# A minibinder against aspartate/glutamate leucyltransferase

The starting design is a 66-residue minibinder that lays its third strand and first helix against aspartate/glutamate leucyltransferase from Thiotrichaceae. All structures and binding effects described here are computed predictions, not experimental measurements.

Target sequence: MKLDQPLKIFPTGMHPCSYLPGLIARNAVVDPDYEMTPHVYDYLIQNGFRRSGEQVYRPYCHTCEECVTTRIPVADFTRSKSQRRNWKLNSDLSVEINTAGFREEYLALYQRYLESRHESQDYEGVEKFLLADWCDIDFYEFYSEDESGNKNLIGVAVTDVVKSGLSAVYTFFDPEEGNKRGLGVYAVLWQIEYAKQQQLEYVYPGFWIKDCRKMNYKTRYQPIEGLIKGKWIALEKDA

Starting design: GVTIEHEVERTTDDERGRIYVRVIQRRTEDGVMEWFQILVEFDLDDTEEMAQDMIELAKNIMRTMR

Modelled complex:
């Protein structure tokens, strides 16, 4: 950063918490006019920020500290017994890395994923939430092979690449085959292994919220650290 | 070597009902001085606790930029 463009951060207005019923939430957002770079973004990620499209934000609730940003130190990561079973179950998949942006075939997959979750989100908004012009984005494409040798796209992990590691933005997959395979878990395990091969330090899988069933599973990856009061602290399994 | 100094400047604009806080880090490395700054804006109705939390966040971001 230089003196001629300060990094501006603003607290948002209050809104109902999306994770914990009855609570009020607030975010800290980076000025949308700031000329973001991957270098500055990496610093922000290390301080609990994530992105939604071009918006860079973190939770900043007045009285609530339940949204804990997490990271997995990949050099120390070891698979649990169930994660080894998941890894072996998915050993037949091939993964391709797309760095050329969002592809039209992702739309059909995304639609099936949302419909299976009984969500009504509009397709046309998906690119806006997943893309940012200043960001180095990998699309990890998971393919199964049928008996005829045809490769079928069954999952996509959208991930930001920064100096300190991989920040998982969103993962979507074919509901039937993906659920049978536990593809959500495999996508995380695959990215951890990939980050290790690329000699990156961390995978940032998102928020952990102890009392939110949808968001409390990340401590099953071990070791994992949470950002608490400005410090990265080891989180215990089932904490 | 490297020398790092921090400064916090607070300005109140009563007419707009806003508080502006500049968190400035001066970094001197090999005789070259750079200033890094984070600007935080609040409404006058925000609590002092919220303002202090945002100032601390700005300082933590700057500590990471080493």
């Amino acid at each position: 950063m230089k003196l001629d463009q300060p990094l501006k951060i603003f607290p948002t207005g209050m809104h109902p918490c999306s994770y914990l019923p009855g609570l009020i939430a607030r975010n800290a957002v980076v000025d949308p006019d700031y000329e973001m770079t991957p270098h500055v973004y990496d610093y922000l990620i290390q301080n609990g920020f994530r992105r939604s499209g071009e918006q860079v934000y973190r939770p900043y609730c007045h009285t609530c500290e339940e949204c804990v940003t997490t990271r997995i130190p990949v050099a120390d990561f070891t698979r649990s017994k169930s994660q080894r079973r998941n890894w072996k179950l998915n050993s037949d998949l091939s993964v391709e890395i797309n760095t050329a942006g969002f592809r039209e075939e992702y739309l059909a997959l995304y639609q099936r994923y949302l419909e299976s979750r009984h969500e009504s989100q509009d397709y046309e908004g998906v690119e806006k939430f997943l893309l940012a012009d200043w960001c180095d984005i990998d699309f990890y494409e998971f393919y199964s092979e049928d008996e005829s040798g045809n490769k079928n796209l069954i999952g996509v992990a959208v991930t930001d690449v920064v100096k300190s590691g991989l920040s998982a933005v969103y993962t979507f997959f074919d509901p039937e085959e993906g659920n049978k395979r536990g593809l959500g878990v495999y996508a995380v395990l695959w990215q951890i292994e990939y980050a290790k091969q690329q000699q990156l330090e961390y995978v940032y899988p998102g928020f952990w919220i102890k009392d939110c069933r949808k968001m409390n599973y990340k401590t099953r990856y071990q070791p994992i650290e949470g950002l608490i009061k400005g410090k990265w602290i080891a989180l215990e399994k089932d904490a | 070597g490297v020398t790092i100094e921090h400064e916090v400047e607070r300005t109140t604009d009563d007419e707009r009902g806003r508080i502006y806080v500049r968190v400035i880090q001066r970094r001197t490395e090999d005789g070259v001085m750079e200033w890094f700054q984070i600007l935080v804006e609040f409404d006058l109705d925000d609590t002092e606790e919220m303002a202090q939390d945002m100032i601390e966040l700005a300082k933590n971001i700057m500590r990471t930029m080493r």

Strand 3 runs along the target's N-terminal segment, with binder W35, Q37 and L39 making backbone hydrogen bonds to target L3, L7 and I9. Binder D46, in the following loop, forms a salt bridge with target R26. The helix then crosses target Y60 and F49 and ends against target Y43, Q46 and N47.

Each variant is compared with the parent sequence, the best design up to that point. Residues belong to the binder unless labelled as the target's.

## The end of strand 3 and the helix face

The first variant combines E41→R and E49→V, and it comes out about level with the parent sequence. E41 only grazes the target, whereas R41 pairs its backbone with target I9 and rests on target F10. Meanwhile F42 loses target P11, which may offset the gain, and position 49 gives up a faint contact with target H62.

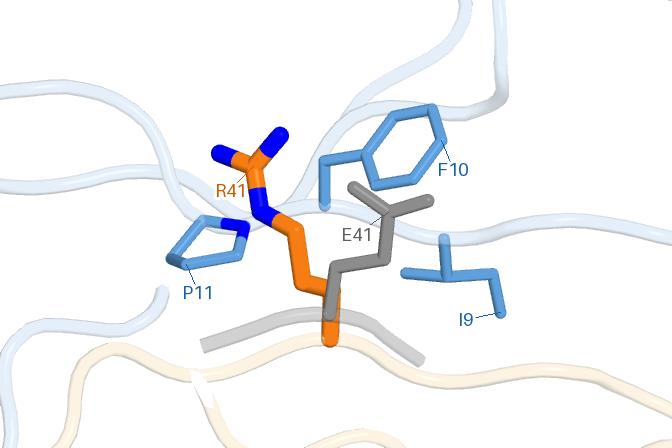
E41→R beside target I9, F10 and P11, with the old side chain gray, the new one orange and target residues blue. Dashes in these pictures mark polar contacts in a single prediction; a bond that most other predictions lack is treated as absent in the text.

F42→R with N60→H underperforms in silico. In the parent sequence, F42 covers target P11, while N60 brushes target N47 and G230. The variant cannot be placed reliably, so its contacts are unknown. Losing an aromatic ring against proline is a plausible cost, but either change could be responsible.

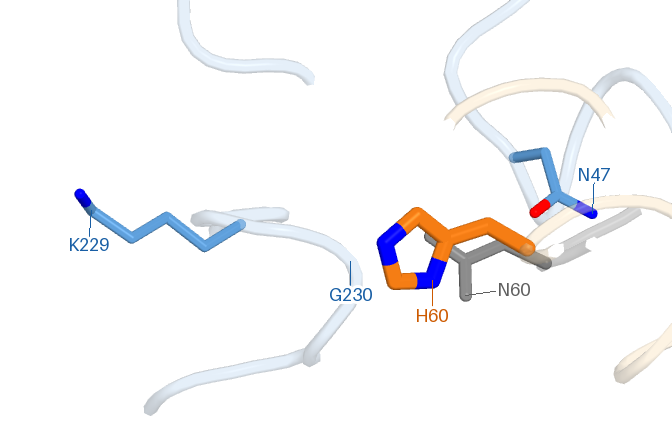
N60→H with target N47, K229 and G230.

Pairing N60→Y with T64→L is strongly disfavored by the calculation. T64 lies against target Y43 and Q46 and hydrogen-bonds to target N47. Leucine lacks its hydroxyl, and tyrosine adds bulk near that same asparagine. Either could disturb the helix's fit, though again there is no dependable model of the complex.

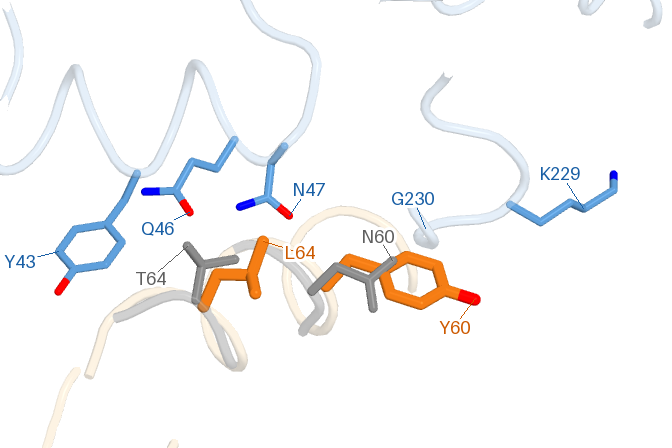
T64→L and N60→Y among target Y43, Q46, N47, K229 and G230.

M54→L is computed to be roughly neutral. Methionine reaches target I9, A28 and Y60, while the shorter, branched leucine keeps only the packing against target Y60. The wider reach seems dispensable, and the starting design remains the parent sequence.

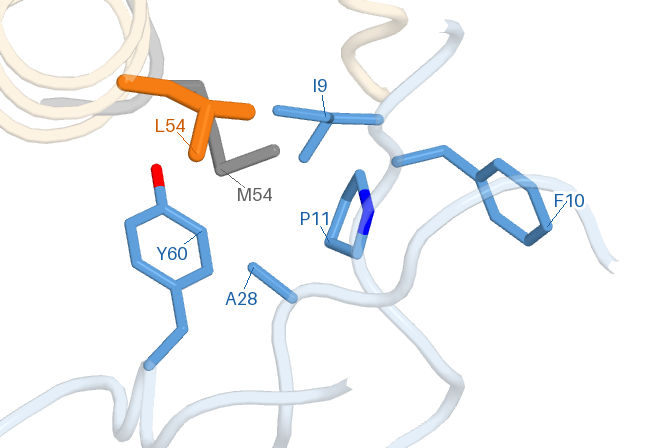
M54→L with target I9, F10, P11, A28 and Y60.

## The target's N-terminus and the binder's loop

F36→N is far superior by the score and is carried forward. Phenylalanine simply leans on target M1, but asparagine hydrogen-bonds to the backbone of target M1 and L3. An exposed stretch of main chain offers unpaired polar groups, which probably explains why a small amide suits it. Elsewhere, M54 gains target P11 and M65 gains target L3, although Q37 loses its backbone bond to target L7.

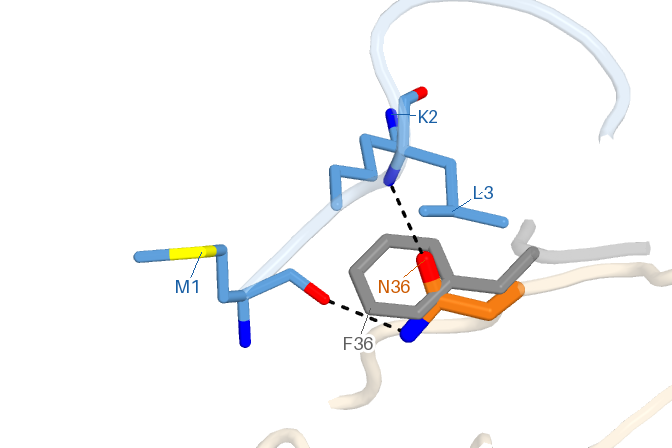
F36→N beside target M1, K2 and L3.

D46→E outperforms the new parent sequence in silico and is also kept. Both acids form a salt bridge with target R26, and M50 actually loses its contact with that arginine. The extra methylene may allow better geometry for the charge pair, but the contacts alone do not explain the gain.

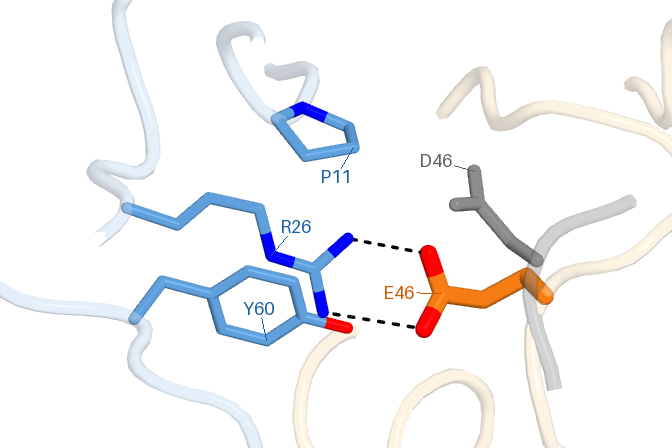
D46→E with target P11, R26 and Y60.

## The helix and the interface margins

Together, E34→R and D53→P are computed to be unfavorable. Position 34 skims target M1 with either side chain. Proline sits more closely on target Y60 than aspartate now does, V40 gains target I9, and M54 gains a backbone hydrogen bond to target Y60. Added contacts hardly explain a loss, so the cost may lie within the helix, where proline lacks the usual amide hydrogen.

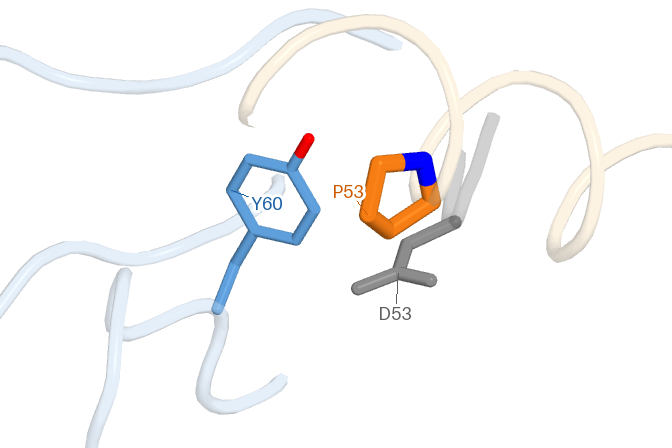
D53→P next to target Y60.

W35→E makes little difference to the calculation. By this stage the tryptophan has no persistent contact with the target, and glutamate only just reaches target K2. The large ring appears to contribute little, and the parent sequence stands.

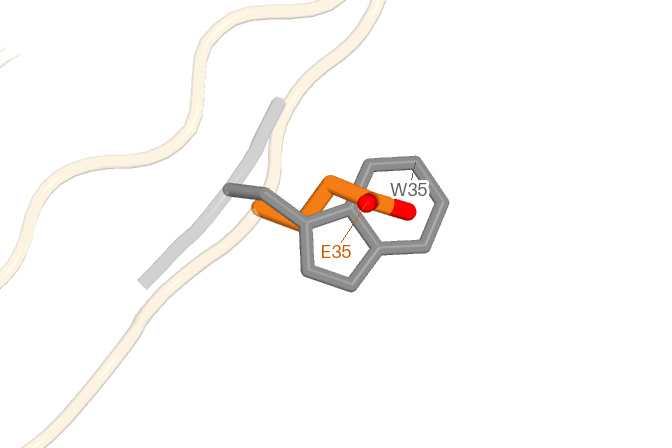
W35→E, with no target residue near enough to draw.

The variant carrying M54→R and M65→I is far inferior by the score. M54 nestles among target I9, F10, P11, A28 and Y60, and M65 touches target L3 and Y43. No trustworthy bound arrangement emerges for the variant. A charge in the nonpolar patch that tolerated leucine is a likely problem, though the effect of isoleucine cannot be separated from it.

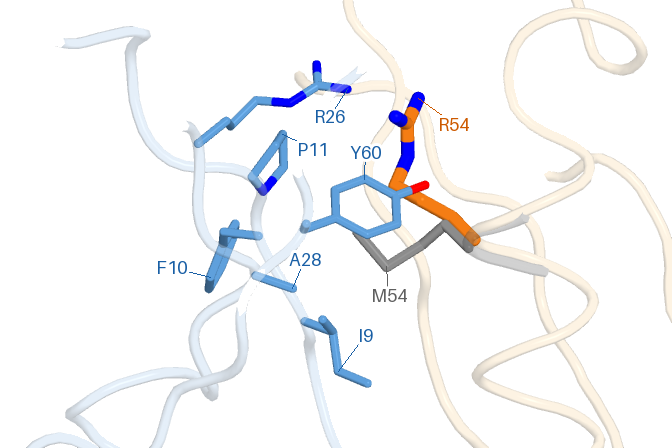
M54→R among target I9, F10, P11, R26, A28 and Y60.

On strand 1, R10→A is neither favored nor disfavored. Neither side chain engages the target consistently. W35 picks up a backbone hydrogen bond to target K2 without evident benefit, and the change is not retained.

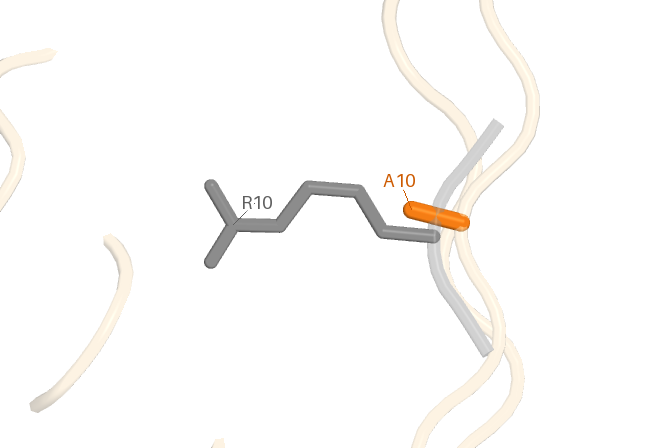
R10→A, with no target residue within drawing distance.

## The paired strand and the adjoining loop

V40→L with D43→P is favored by the calculation, and both enter the parent sequence. Leucine settles against target I9, which valine scarcely reaches. Proline lightly touches target P11, where aspartate had no stable contact, and may stiffen the strand's exit into the loop. E46 also gains a hydrogen bond to target Y60, while M54 loses target F10. The credit belongs to the pair, since neither change is tested alone.

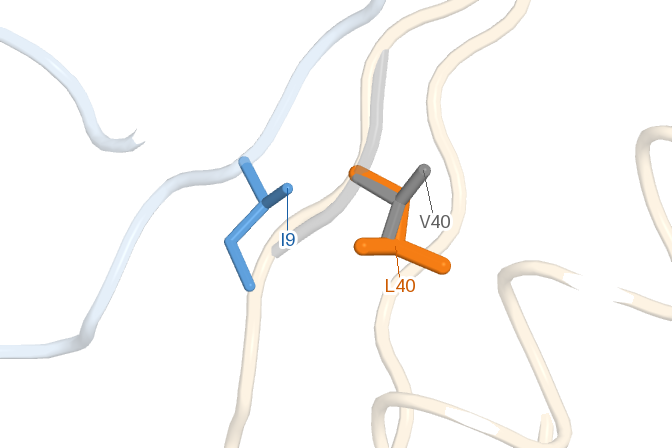
V40→L beside target I9.

Combining N36→L and L39→I gives a variant that is inferior by the score. Isoleucine preserves the packing against target P6 and K8 and the backbone bonds to target L7 and I9. Leucine at 36, however, cannot make asparagine's hydrogen bonds to target M1 and L3, and L40 slips off target I9. Position 36 is the likelier cause, consistent with the earlier preference for asparagine over phenylalanine.

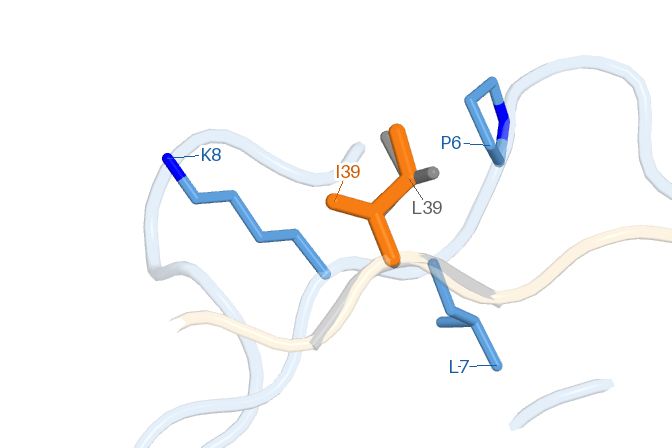
L39→I with target P6, L7 and K8.

E46→H underperforms in silico. Histidine keeps the hydrogen bond to target Y60 and adds contact with target P11, but the salt bridge to target R26 disappears. M50 also loses its packing against target Y60, while M54 regains target F10. Taken with aspartate and glutamate, this suggests that negative charge matters here.

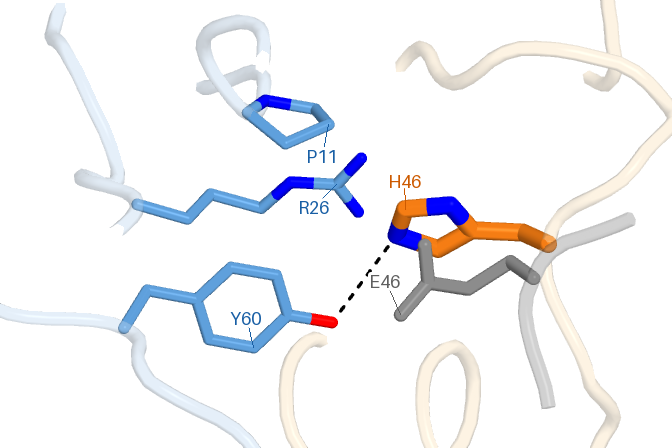
E46→H with target P11, R26 and Y60.

## The middle of the strand and helix

L39→Y together with L57→Y performs about as well as the parent sequence in silico. Y39 retains leucine's contacts, as is reasonable where pairing runs through the backbone. Y57 stays on target R58 but trades target F49 for target Y60. M54 gains target F10 and P11, Q37 loses target P6, and these shifts appear to balance.

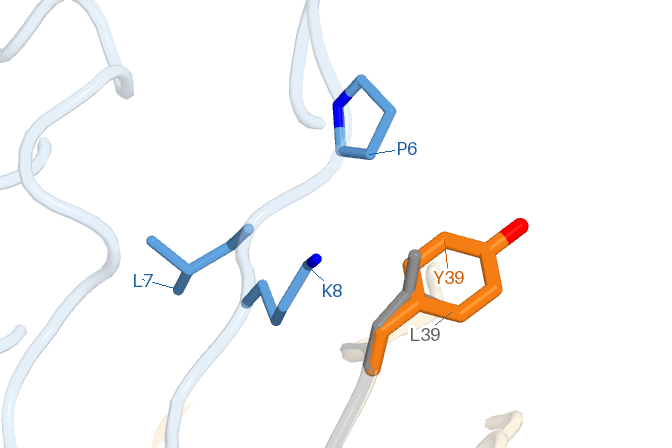
L39→Y beside target P6, L7 and K8.

L57→V is likewise computed to be about neutral, leaving the parent sequence in place. Valine still meets target F49 and R58, so a smaller side chain seems sufficient, even though M54 loses target I9.

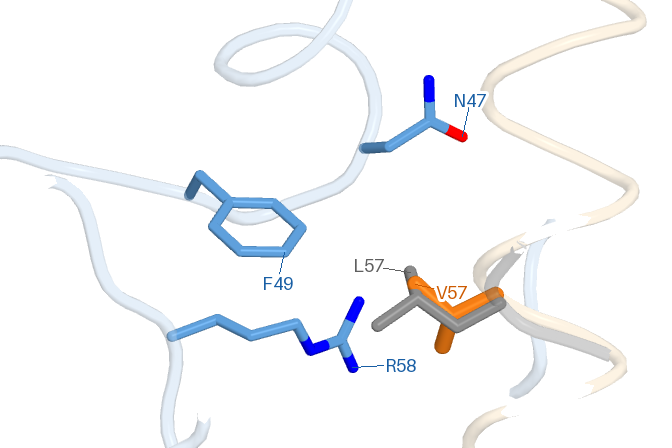
L57→V with target N47, F49 and R58.

## The whole interface

The best design carries F36→N, V40→L, D43→P and D46→E, and it is far superior to the start by the score.

Final design: GVTIEHEVERTTDDERGRIYVRVIQRRTEDGVMEWNQILLEFPLDETEEMAQDMIELAKNIMRTMR

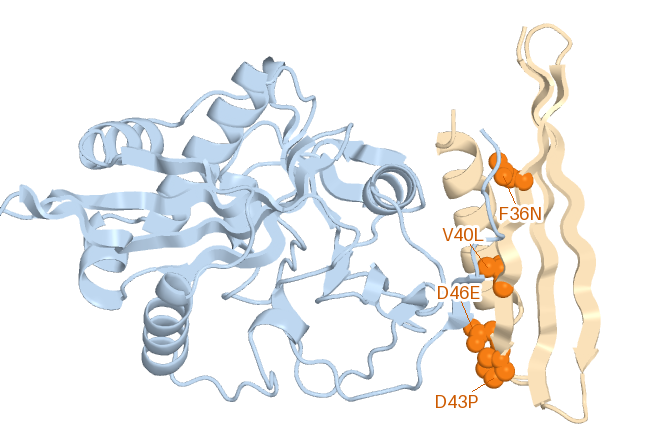
The final complex, with the target pale blue, the binder pale orange and side chains that differ from the start as orange spheres.

In this confidently modelled interface, L39 and E41 pair their backbones with the target's, while I38, L40 and F42 cover target L7, I9 and P11. The predictions favor a polar anchor toward each end of that strand: asparagine at 36 for the target's N-terminal backbone, and an acid at 46, preferably glutamate, for target R26. Leucine at 40 and proline at 43 are favored as a pair.

Along the helix and just beyond it, M50, M54, L57, I61 and M65 supply a nonpolar face, with T64 hydrogen-bonding to target N47. Position 54 tolerates leucine and 57 tolerates valine, while 10 and 35 seem undemanding. The predictions argue against giving up the charge at 46. Less certainly, because these changes came in pairs, they also discourage arginine at 42 or 54, proline at 53 and losing the hydroxyl at 64.